The target is Mobilization protein from Listeria: MKQQEEAVRRRIEKQRELEEVEREFRQLKRQQDDLLSRIGNAWRGNHSENRLGAIALDLAQEQRMTQKKLYNLDDQLQAEHKQAKADVEQAKEAKSDATH

The starting binder is: MSKADKEGLRLLRALMKLLIKAYKIAEFEEKITGDDKDPDKLADMGDGAEYLKELLDLFEDVAGDDVDEEDKKVMKEVRKYIKKFKKKQ

Structure prediction before any mutation:
Amino acid sequence: MKQQEEAVRRRIEKQRELEEVEREFRQLKRQQDDLLSRIGNAWRGNHSENRLGAIALDLAQEQRMTQKKLYNLDDQLQAEHKQAKADVEQAKEAKSDATH
Amino acid sequence: MSKADKEGLRLLRALMKLLIKAYKIAEFEEKITGDDKDPDKLADMGDGAEYLKELLDLFEDVAGDDVDEEDKKVMKEVRKYIKKFKKKQ
Repeated sequence: MKQQEEAVRRRIEKQRELEEVEREFRQLKRQQDDLLSRIGNAWRGNHSENRLGAIALDLAQEQRMTQKKLYNLDDQLQAEHKQAKADVEQAKEAKSDATH
Repeated sequence: MSKADKEGLRLLRALMKLLIKAYKIAEFEEKITGDDKDPDKLADMGDGAEYLKELLDLFEDVAGDDVDEEDKKVMKEVRKYIKKFKKKQ
């Protein structure tokens, strides 16, 4: 019972930490896109524009991979939280049966 | 150095600082998953280091010797992360 309840609390904490990381990632992504756009405007027609463009494509790929990893982690933590809750209910039933 | 070059370098410095923050988030994600035995890393050494190096090379090519102390500090931090990601490969 106590171990199962601690597992539920730990999962809640991990989910809160993940939510904060997801908010920070979205903010960073918006800021990165804004900066790339502003650099692109400053260097329009400049020889560096093509190099910046190539970097921006690589960054966009990394952002998509990071977003996918965050979605997968969120799904995993939700599944683990559901299991931890089920483990608490099973422990309650076992305790009830033992006292009966 | 032109006004456009100066403005672009200022913004590129800000972008490099922001990308360092993004990689610190990846390190934090590893801490979250470390208790679960199946951590997915947010950044791979090859992909993560490659665009940081491209940004640093672009900065150095445009700036030349025209870097201030804040620029040197950011560049040092970027090189630190490039080295860190290469070790993980």

All structures and outcomes here are predictions from modeled interfaces, not measurements.

The first step, E29I, replaces a glutamate in binder helix 1 that only grazes target Leu73. The variant ranks higher and becomes the parent, the design on which further swaps are made. Ile29 rests against target Leu70, and a nonpolar side chain probably suits this leucine patch better than a charge. Binder Asp44 loses its salt bridge to target Lys69.

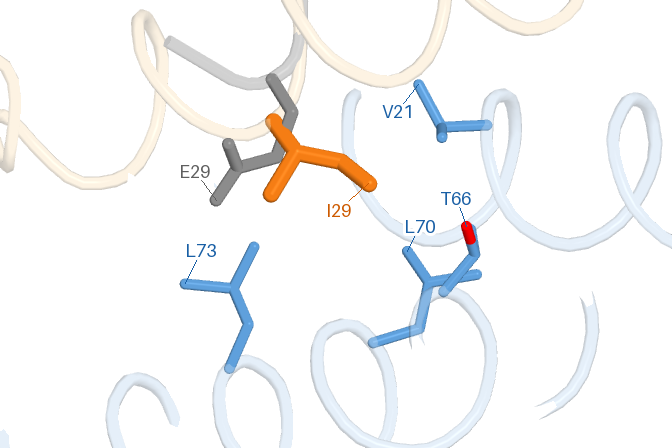
E29I (old side chain gray, new orange) with target Val21, Thr66, Leu70 and Leu73 (blue). Here and below, any dashes link polar atoms that lie close in one sampled model; the description keeps to bonds found in a majority of the models.

D44I changes that helix 2 aspartate, which now lies against target Met65. The ranking is essentially unchanged, and the parent stays. Ile44 meets target Thr66 through packing and a backbone hydrogen bond, but helix 1 loses contacts with target Leu28 and Leu35, possibly offsetting this.

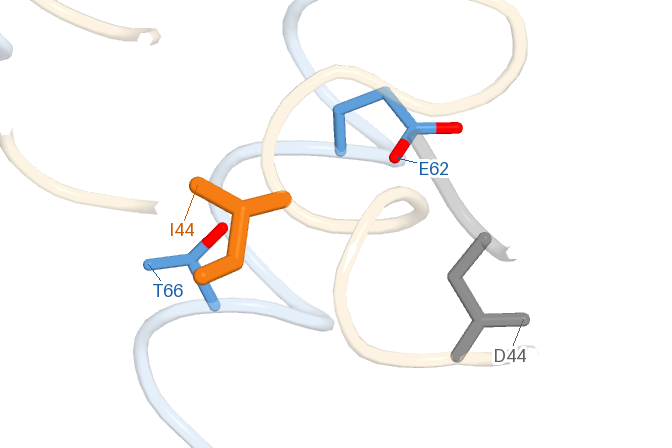
D44I with target Glu62 and Thr66, the old binder overlaid on the new pose.

L58Q replaces a helix 2 leucine that contacts target Trp43 and Arg51. The swap is predicted to be harmful and is dropped. Gln58 hydrogen-bonds to target Ser48, which apparently cannot repay the lost packing and the broken salt bridge between binder Asp61 and target Arg51.

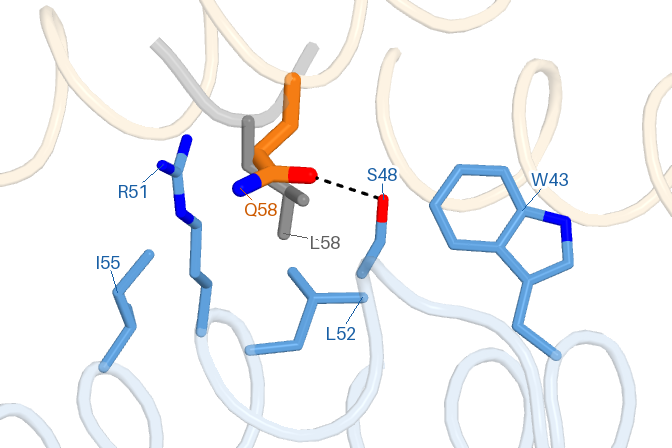
L58Q with target Trp43, Ser48, Arg51, Leu52 and Ile55.

K21V alters a helix 1 lysine lying against target Leu28. The result is a predicted loss, so lysine stays. Val21 scarcely reaches that leucine, suggesting that lysine's long hydrocarbon stem supplies packing that a short side chain cannot.

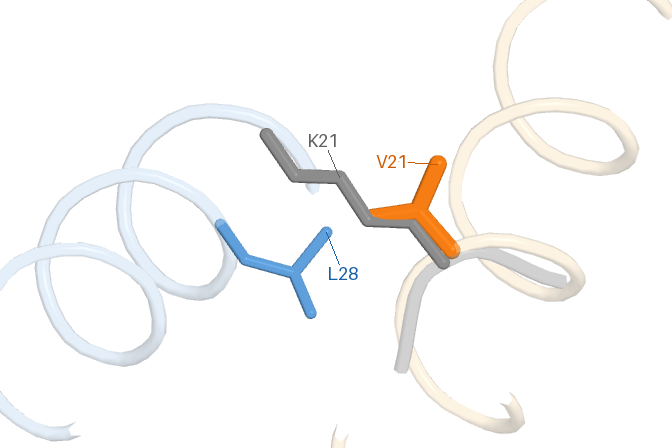
K21V beside target Leu28.

In helix 2, Y51I replaces a tyrosine touching target Asp58, Leu59 and Glu62. This variant ranks better and becomes the parent. Ile51 retains only the Asp58 contact, so the contacts do not explain the gain.

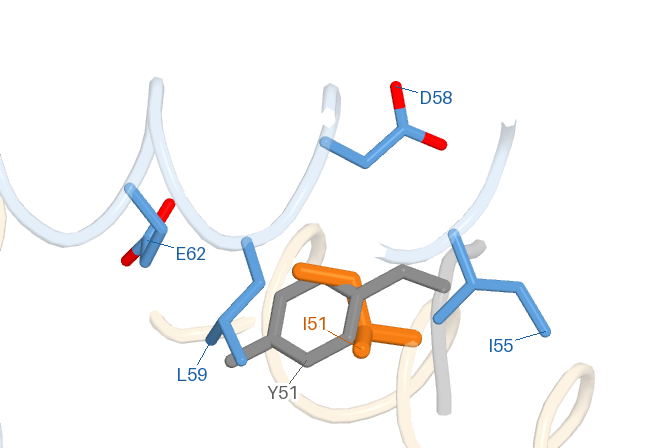
Y51I with target Ile55, Asp58, Leu59 and Glu62.

D44I returns on this parent, where binder Asp44 has no consistent target partner. The swap is predicted to stabilize the complex and is kept. Ile44 packs against target Met65 and Thr66, and salt bridges form from binder Lys31 to target Glu17 and from binder Asp38 to target Lys69. Nonpolar packing probably helps, although its value seems to depend on context, since the same swap was neutral before Y51I.

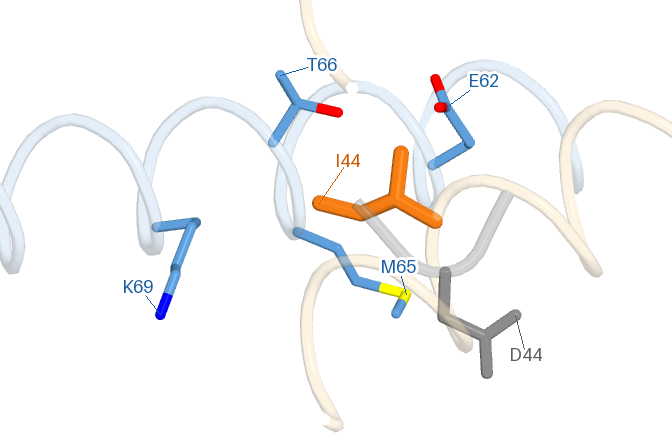
D44I with target Glu62, Met65, Thr66 and Lys69, the old binder overlaid on the new pose.

I44Y then exchanges the isoleucine on target Met65 and Thr66 for tyrosine. The predicted loss is large, and isoleucine stays. Tyr44 contacts target Glu62 instead, and both recently formed salt bridges disappear. The ring may be too bulky for the site, shifting the binder.

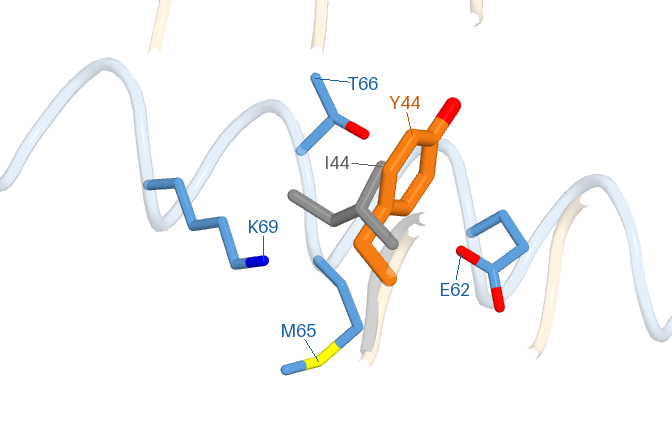
I44Y with target Glu62, Met65, Thr66 and Lys69.

G48V adds a side chain in helix 2, where glycine just brushes target Glu62. It is predicted to be helpful and carries forward. Val48 packs against that glutamate, while binder Leu19 and Ile29 regain target Leu59 and Leu70, respectively. Valine plausibly fills a gap left by glycine.

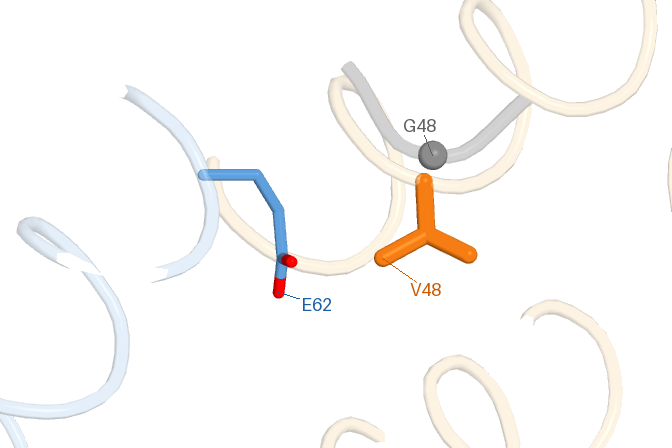
G48V beside target Glu62.

L58F enlarges the binder leucine that sits against target Trp43, Arg51 and Ile55. The variant ranks level with the parent and is not adopted. Phe58 keeps those partners and adds target Ser48 and Leu52. Together with L58Q, this suggests that nonpolar character matters more here than extra size.

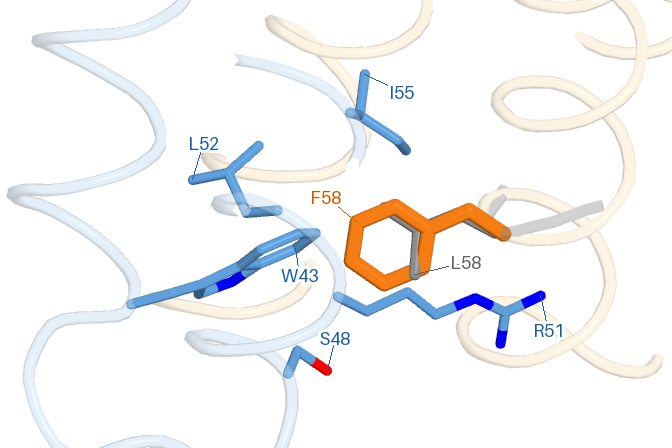
L58F with target Trp43, Ser48, Arg51, Leu52 and Ile55.

Early in helix 1, D5I removes an aspartate hydrogen-bonded to target Asn46. The swap is predicted to be harmless, but the parent stands. Ile5 only skims target Trp43 and Asn46. The hydrogen bond may be dispensable, or new packing between binder Leu9 and target Trp43 may compensate.

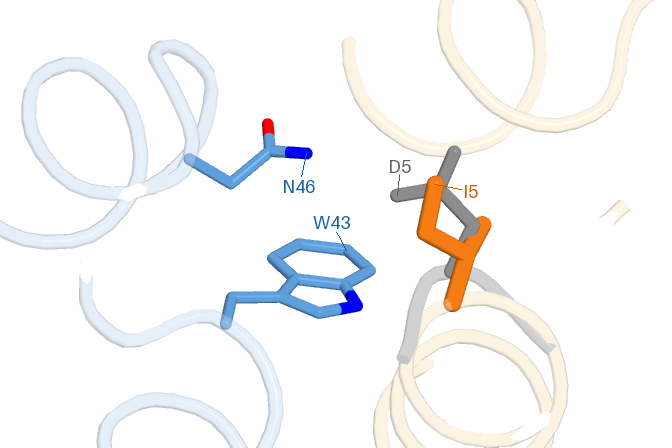
D5I with target Trp43 and Asn46.

A14F replaces a helix 1 alanine in contact with target Leu35. The ranking hardly moves, and alanine is retained. Phe14 touches the same leucine and finds no further partner, so its bulk seems to add little.

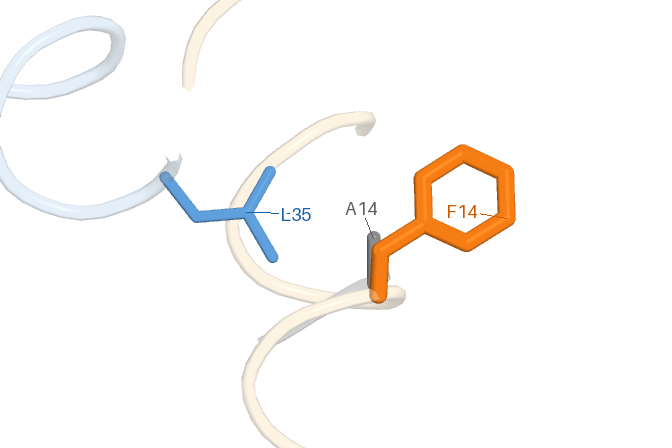
A14F beside target Leu35.

E7L changes a helix 1 glutamate in marginal contact with target Ala42. Neither gain nor loss is predicted, and the swap is set aside. Leu7 settles against that alanine, a contact perhaps too small and peripheral to matter.

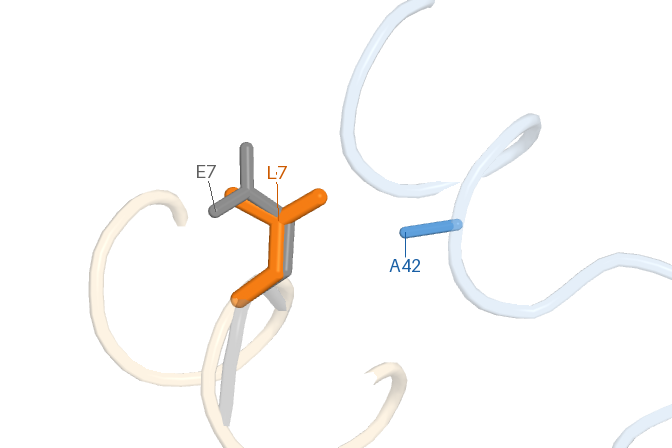
E7L beside target Ala42.

The next step combines F28K/K41V/D47A. In helix 1, Phe28 contacts target Glu17 and Val21; in helix 2, Lys41 has no persistent partner and Asp47 lies against target Glu62. The combination ranks higher and becomes the parent. Lys28 keeps the Val21 contact and forms a salt bridge with target Glu24, Val41 grazes target Lys69, and Ala47 touches target Glu62 and Met65. Better charge matching with the target's glutamates is a likely reason, but no single swap can be credited.

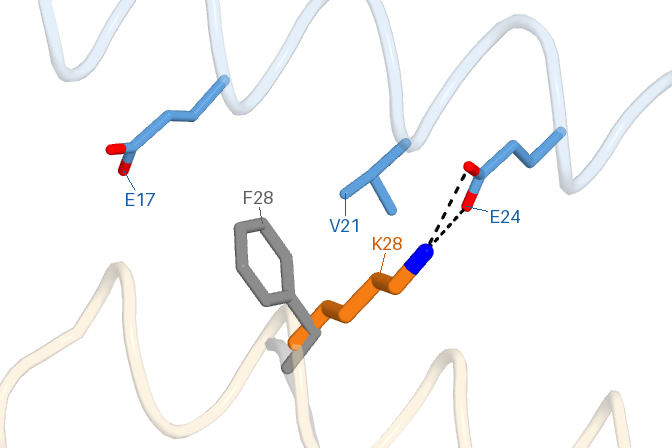
F28K with target Glu17, Val21 and Glu24.

L18V shortens a helix 1 leucine that contacts target Leu28, Gln31, Gln32 and Leu35. It ranks about the same, leaving the parent in place. Val18 loses only the Leu35 contact, which may be redundant because binder Ala14 and Leu15 also cover that residue.

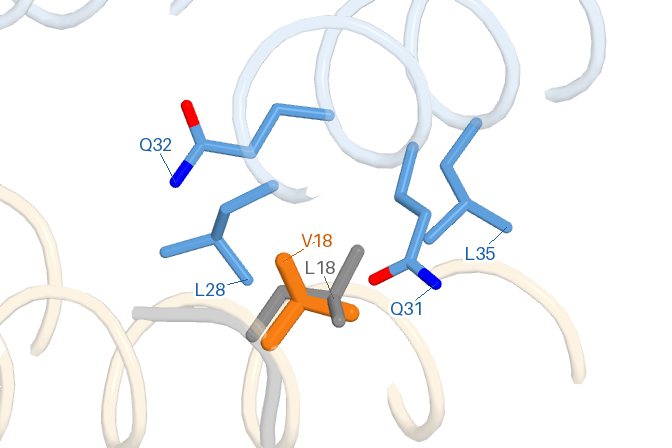
L18V with target Leu28, Gln31, Gln32 and Leu35.

I25V trims a helix 1 isoleucine resting on target Glu24, Phe25 and Leu28. The predicted effect is neutral, and the swap is not kept. Val25 holds only the Glu24 contact, which suggests that the extra reach contributes little.

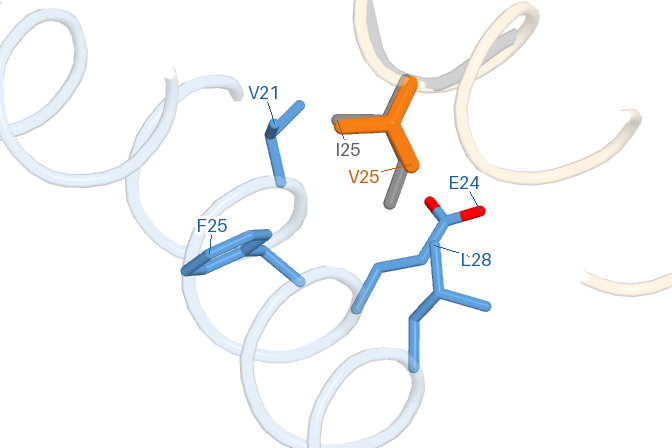
I25V with target Val21, Glu24, Phe25 and Leu28.

L15V alters the helix 1 leucine set against target Gln32, Leu35 and Leu36. No clear change in rank follows, so leucine remains. Val15 contacts only target Leu35; the contacts do not explain why this thinner packing is tolerated.

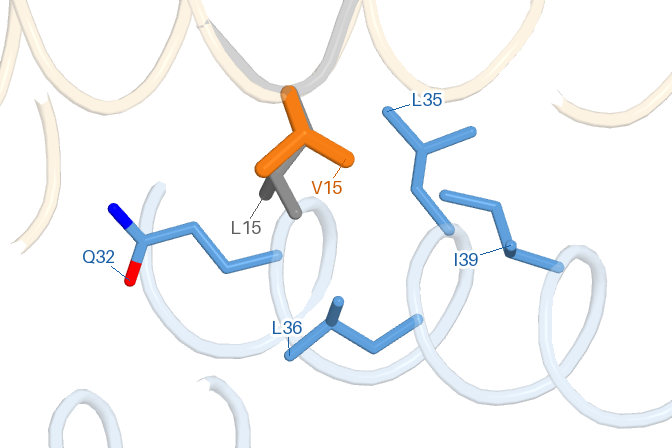
L15V with target Gln32, Leu35, Leu36 and Ile39.

L18T revisits the binder leucine on target Leu28, Gln31, Gln32 and Leu35. The swap is predicted to be harmless, though it does not displace the parent. Thr18 keeps the first three partners and hydrogen-bonds to target Gln32. As with valine, this partly polar site appears to accept a smaller residue.

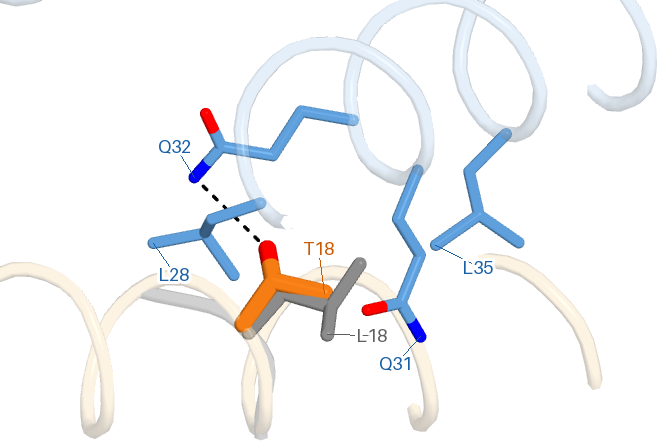
L18T with target Leu28, Gln31, Gln32 and Leu35.

The best design carries F28K/E29I/K41V/D44I/D47A/G48V/Y51I, ranks far higher than the start and has a confidently predicted interface. Its sequence is: MSKADKEGLRLLRALMKLLIKAYKIAEKIEKITGDDKDPDVLAIMGAVAEILKELLDLFEDVAGDDVDEEDKKVMKEVRKYIKKFKKKQ

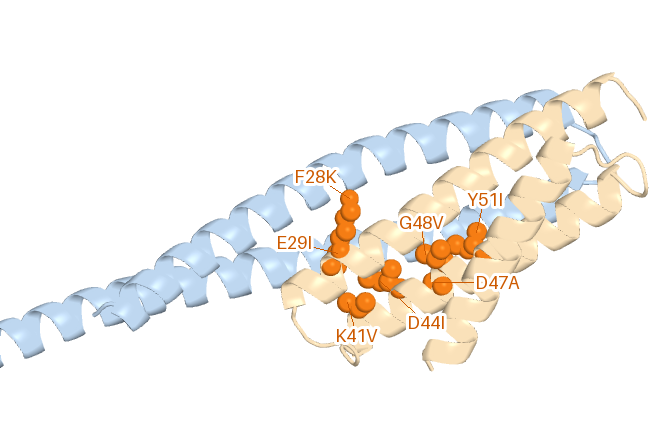
The final complex, with the target pale blue, the binder pale orange and side chains that differ from the start as orange spheres.

Against this target, the predictions favor two binder helices presenting mostly medium-sized aliphatic side chains. In helix 1, Ile29 meets target Val21, Lys69 and Leu70. In helix 2, Ile44, Val48 and Ile51 follow the target from Lys69 back to Asp58. Binder position 58 favors a nonpolar residue, leucine or phenylalanine, against target Trp43, and position 21 favors one long enough to reach target Leu28. Binder positions 15, 18 and 25 also line the interface, but each tolerates valine on its own. Lysine at 28 and alanine at 47 appear to suit the nearby target glutamates, although they are assessed only together with Val41.

The predictions disfavor tyrosine at binder position 44 most strongly, and also glutamine at 58 and valine at 21. Extra nonpolar surface at positions 5, 7 or 14 brings no predicted gain, so its placement seems to matter more than its amount.